Shaping a minibinder against a Rhodococcus cold-shock protein

On the surface of a small, soluble protein, oily and charged side chains often lie close together. A binder has to cover the first kind without stranding the second, because a polar group stripped of water needs a new partner. The target posing that problem here is a cold-shock protein from Rhodococcus, possibly just one domain of it. All structures are modeled, so read every effect on binding as a prediction rather than a measurement.

Target sequence: MRIADRRNFLHHREMTSRGVVRFWKREDGWGAIDCVQTPGGCWVHFSEVEIDGFRALDPGQEVDFEWQKPTGAVEGFAFVATQVRPVQAD

Starting minibinder, 91 residues: DPDVDREMGRLERLIAELRELGLTEEAEFYAEKYEKLKAAFREVLAAREAVARGEGGARERLARLEDEFVEKLVTHINGAEMAIARAKANQ

Backbone model:
Amino acid sequence: MRIADRRNFLHHREMTSRGVVRFWKREDGWGAIDCVQTPGGCWVHFSEVEIDGFRALDPGQEVDFEWQKPTGAVEGFAFVATQVRPVQAD
Amino acid sequence: DPDVDREMGRLERLIAELRELGLTEEAEFYAEKYEKLKAAFREVLAAREAVARGEGGARERLARLEDEFVEKLVTHINGAEMAIARAKANQ
């Protein structure tokens, strides 16, 4: 049945958020994203960054991402990013 | 220090799990951090001795080193756990 695939596809498109990188700690491999849908900020680990080559972000960089609200906080953030993609400037 | 030994052991096991999952890049990243954490804890121990000897500035240095050590240890455990969780979700 392909209904689940369509639901997941629609959910992904509806739940994709746009945010701006607040900071990135290169030595630690993580940073934070600011987005109105994730008040207080969203924690992002380098393994979730979908870039060919070095997986890092820069402050002020615009990204598309998905997020989860885990039971506890991660580094003081209530939200955790997944599938983080740089927004193509073009 | 039993709390440090426990949490360092936890990180070591997470690194092994990353390797078992084929996440070699992540495993090598955290293996490097694990070695840096061992070195950082040796600096904490040296600062504790400096406090015991009454060296000036040693208490402030110890507090900074302890805070930095705990912060890095927790950060790396969380990062390794996240990498494992993502890999399992994709299986």

Every mutation is in the binder, and each variant is compared with its parent, the best design so far. The starting design has no reliably modeled position on the target.

The first variant changes Ala83 to Tyr, in helix 3, and seems in the model to bind less strongly than the parent. A methyl group becomes a large ring, but neither design docks convincingly, so no contact explains the loss.

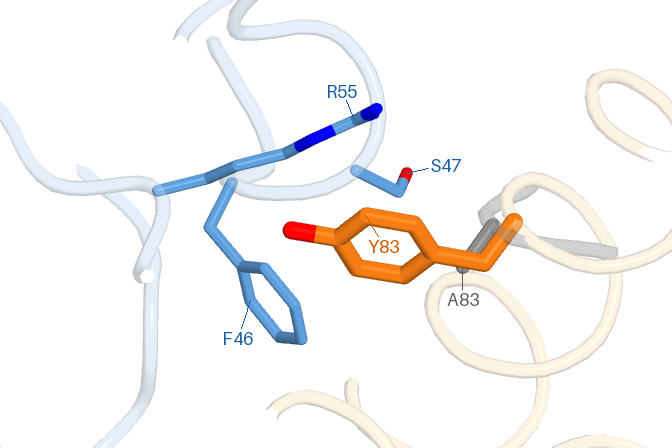
Ala83 to Tyr near target Phe46, Ser47 and Arg55, with the old binder overlaid on the new pose, the old side chain gray, the new one orange and target residues blue. The close-ups each come from a single predicted structure, whose polar contacts are dashed; the text counts only contacts that most of the models share.

With Phe29 to Ile in helix 2 and Gly79 to Ile in helix 3, predicted affinity probably sinks below the parent's. Both positions gain branched, oily side chains, and their effects cannot be separated.

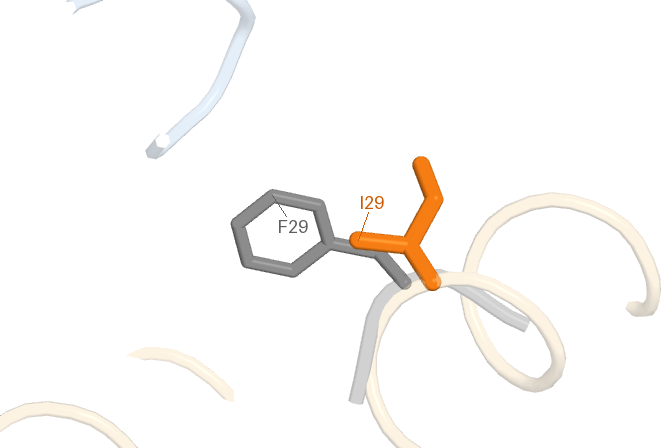
Phe29 to Ile, old binder overlaid, with no target residue near enough to draw.

Following Glu71 to Asn and Ala83 to Met, both in helix 3, the target is expected to be bound worse. Removing a charge while adding a flexible hydrophobic chain leaves the placement unresolved.

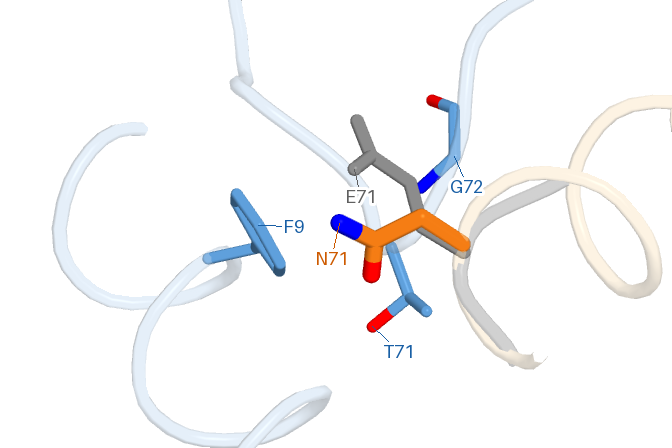
Glu71 to Asn, old binder overlaid, with target Phe9, Thr71 and Gly72.

Lys72 to Arg with Met82 to Leu, also in helix 3, may render the binder less potent, by prediction. Both swaps are conservative, keeping charge and oiliness respectively, and no dependable contacts show which matters.

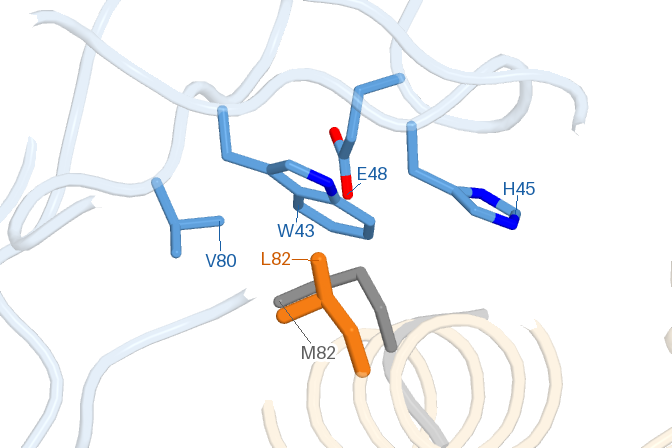
Met82 to Leu with target Trp43, His45, Glu48 and Val80.

For Glu26 to Asp, in helix 2, the computed call is worse. Aspartate holds the same charge on a shorter arm and favors helices less, though either explanation is a guess.

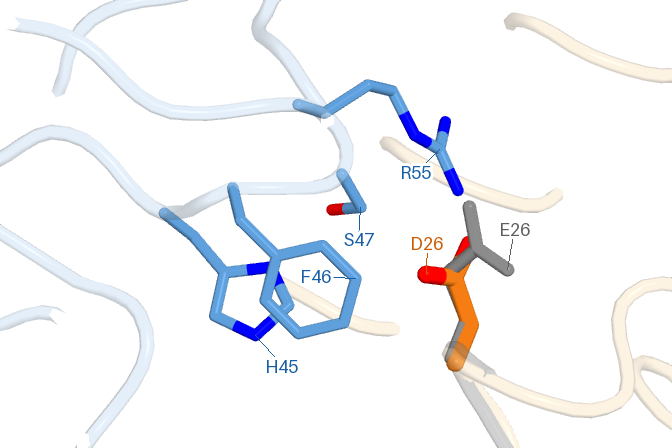
Glu26 to Asp, old binder overlaid, with target His45, Phe46, Ser47 and Arg55.

The Asn78 to Val variant appears to bind less strongly in the model. Trading a polar amide for a hydrophobic branch here in helix 3 does not settle the docking.

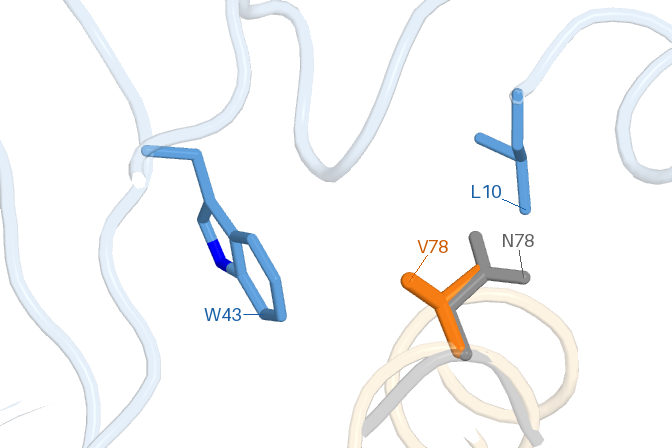
Asn78 to Val, old binder overlaid, with target Leu10 and Trp43.

With Ala27 to Val in helix 2 and Gly79 to His in helix 3, predicted affinity probably stays level with the parent's. Histidine adds a ring capable of hydrogen bonding, but the placement stays uncertain and neither mutation is kept.

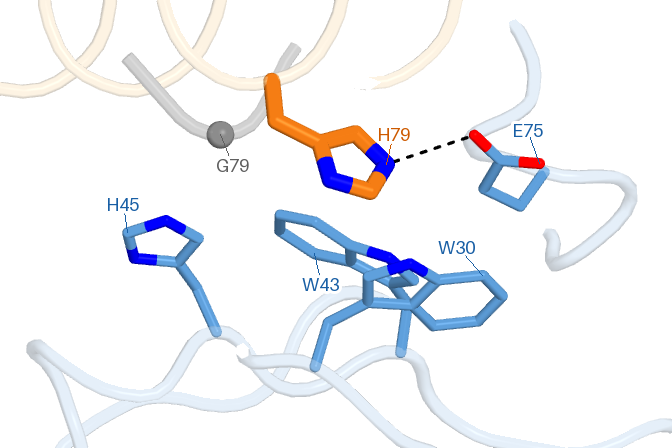
Gly79 to His with target Trp30, Trp43, His45 and Glu75.

After Lys72 to Glu, the target is predicted to be bound worse. The charge is reversed, with no trustworthy interface to show what it meets.

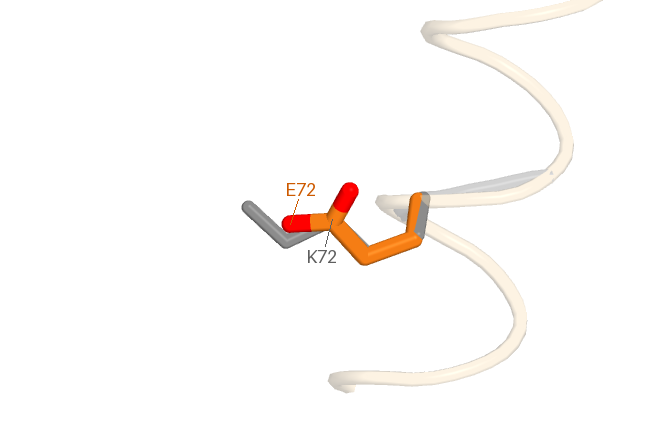
Lys72 to Glu, old binder overlaid, with no target residue in drawing range.

Gly79 to Thr may weaken the binder's modeled hold. Threonine, like the isoleucine tried here earlier, branches close to the backbone, and it too yields no clear docking.

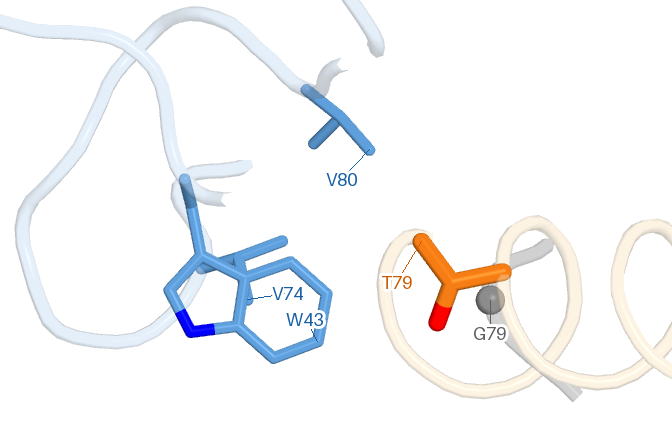
Gly79 to Thr, old binder overlaid, with target Trp43, Val74 and Val80.

For Lys72 to Arg alone, the predicted verdict is worse. Keeping the positive charge is apparently not enough, and the earlier pairing need not owe its decline to Leu82.

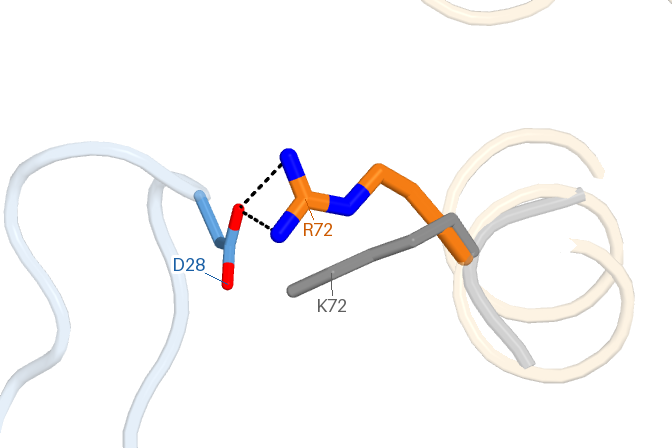
Lys72 to Arg, old binder overlaid, with target Asp28.

The Arg86 to Glu variant, in helix 3, seems to bind less strongly by computation. This second charge reversal also gives no contacts firm enough to interpret.

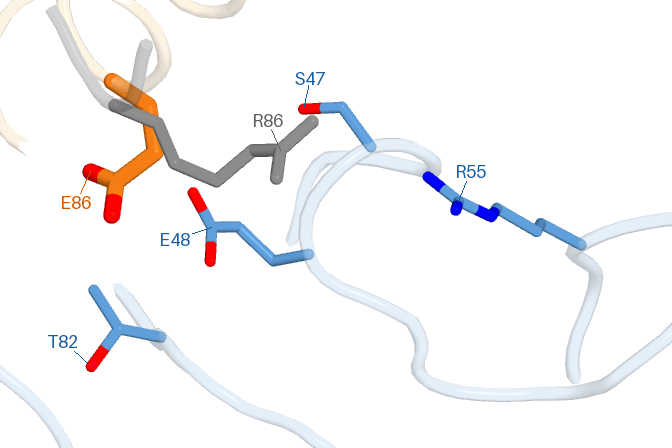
Arg86 to Glu with target Ser47, Glu48, Arg55 and Thr82.

With Lys72 to Ser, predicted affinity probably falls below the parent's. Lysine now outperforms acidic, basic and small neutral replacements, for reasons these uncertain models cannot supply.

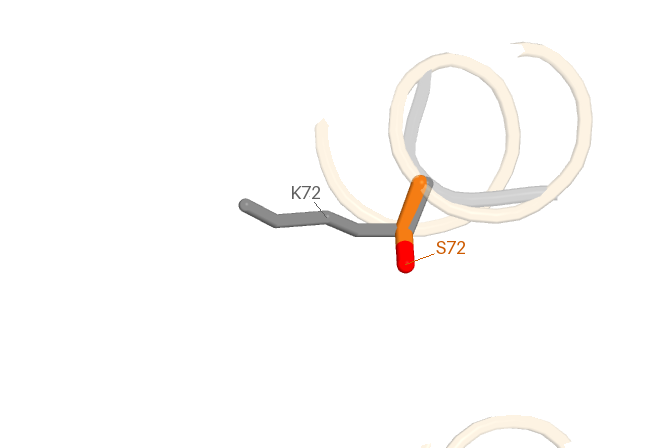
Lys72 to Ser, old binder overlaid, with no target residue close enough to show.

Following Phe29 to His and Ala83 to Leu, the target is expected to be held less well. One site becomes more polar and the other bulkier, and neither can be blamed individually.

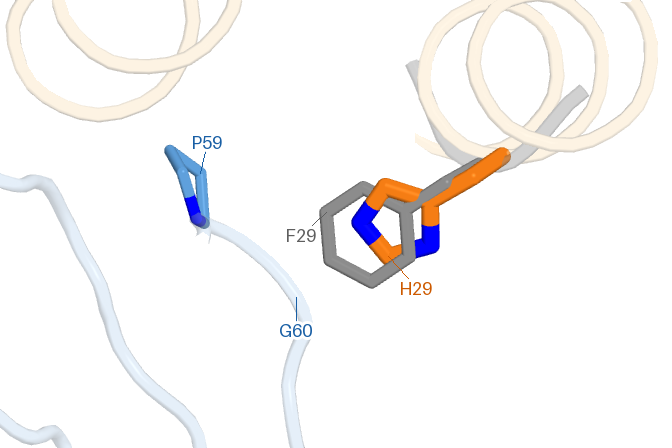
Phe29 to His, old binder overlaid, with target Pro59 and Gly60.

Ala83 to Phe may make the binder less potent in the model. It echoes the tyrosine result, suggesting that the hydroxyl alone was not the trouble.

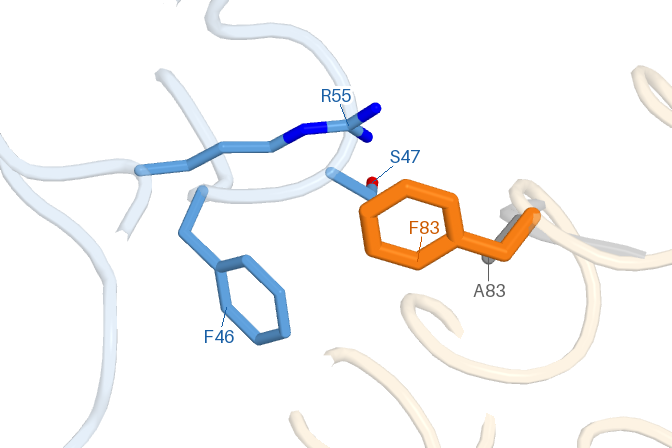
Ala83 to Phe, old binder overlaid, with target Phe46, Ser47 and Arg55.

For Phe29 to Tyr, the computed call is worse. Only a hydroxyl is added, and the still undefined interface offers no reason.

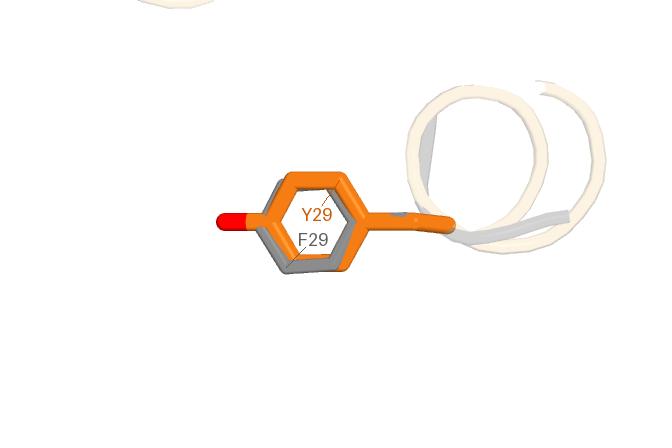
Phe29 to Tyr, old binder overlaid, with no target residue near enough to draw.

The variant combining Gly79 to His with Ala83 to Val is predicted to bind far more strongly than the parent. A well-defined complex now appears, with these two residues one turn apart on the same face of helix 3. His79 lies against the target's Trp30, Trp43 and Glu75, and hydrogen bonds to that glutamate. Val83 rests on the target's His45 and Ser47.

Histidine plausibly suits its spot because one ring can both cover tryptophans and satisfy a carboxylate. Valine may fill a space too tight for the larger residues tried at 83, although those were all tested with glycine at 79. Since His79 brought no gain alongside Val27, and Val83 is never tested alone, the credit belongs to the pair. Both are carried into the new parent.

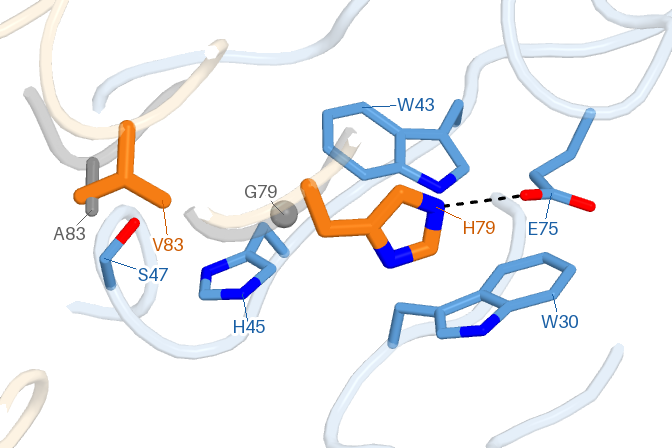
Gly79 to His and Ala83 to Val with target Trp30, Trp43, His45, Ser47 and Glu75.

With Met82 to Tyr, predicted affinity probably rises above this parent's. Methionine touches the target's Trp43 and Val74. Tyrosine keeps Trp43, gives up Val74, reaches the target's His45, Glu48 and Val80, and hydrogen bonds to Glu48. Nearby, the binder's His79 gains contact with target His45, while its Arg86 stops packing against Glu48 but still forms a salt bridge with it.

The likely advantage is a broad ring tipped with a hydroxyl, which covers more of the target's strands and offers a partner to the acid beside them. Leucine, tried earlier in a different background, can do no such hydrogen bonding. Tyr82 joins the parent.

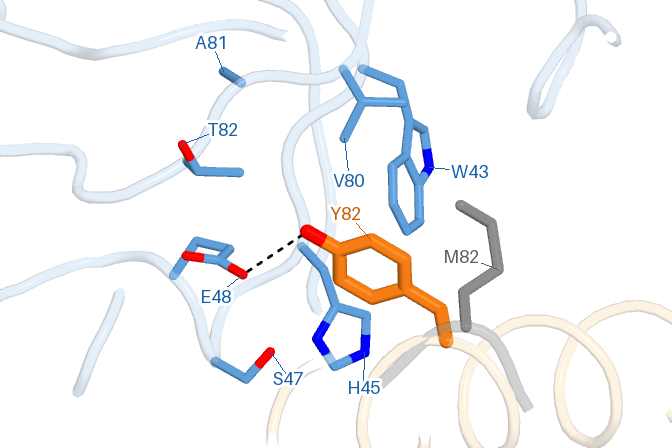
Met82 to Tyr with target Trp43, His45, Ser47, Glu48, Val80, Ala81 and Thr82.

Following Glu25 to Pro in helix 2 and Arg86 to Tyr in helix 3, the target is predicted to be bound far worse. Glu25 forms a salt bridge with the target's Arg55, whereas proline only grazes its Phe46. Arg86 pairs with the target's Glu48 and leans on its Thr82; tyrosine keeps Thr82 and reaches Gln68, but loses the charge pairing.

The changes spread. The binder's Glu26 also loses its bridge to Arg55, and both His79 and Tyr82 come away from the target's His45. New packing, of Lys72 on target Asp28 and Tyr82 on target Val74, apparently cannot compensate. Lost salt bridges and a helix disturbed by proline are both plausible causes, and this variant cannot separate them. Neither mutation is kept.

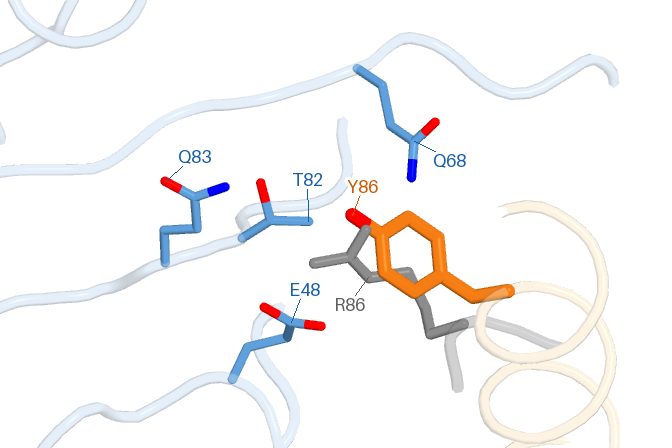
Arg86 to Tyr with target Glu48, Gln68, Thr82 and Gln83.

The best design overall therefore carries Gly79 to His, Met82 to Tyr and Ala83 to Val. It has a confidently modeled interface and is predicted to bind far better than the start.

Final sequence: DPDVDREMGRLERLIAELRELGLTEEAEFYAEKYEKLKAAFREVLAAREAVARGEGGARERLARLEDEFVEKLVTHINHAEYVIARAKANQ

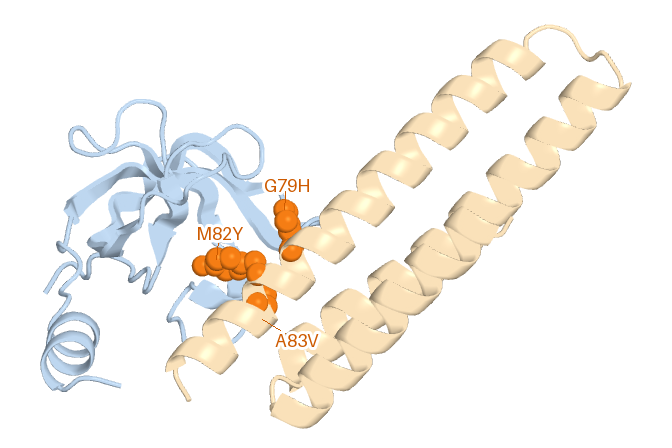
The whole final complex, target pale blue and binder pale orange, with side chains that differ from the start as orange spheres.

For this target, the predictions favor a helix 3 that covers Trp30, Trp43 and His45 with rings able to hydrogen bond to the neighboring glutamates. That means histidine at binder position 79, paired with target Glu75, and tyrosine at 82, paired with target Glu48, supported by a compact hydrophobe such as valine at 83. From helix 2, Phe29 sits against the target's Asp28, Gly29 and Phe46, while Tyr30 packs and hydrogen bonds with its His45.

Around this center, the favored design matches charges. Binder Glu25 and Glu26 meet target Arg55, binder Lys33 and Lys36 meet target Glu27, binder Lys72 meets target Asp28, and binder Arg86 meets target Glu48. The predictions argue most strongly against combining proline at 25 with loss of the arginine at 86. They also discourage bulky residues at 83, shortening Glu26, and replacing Phe29 or Lys72, though that evidence is weaker because it comes from designs with no settled position on the target.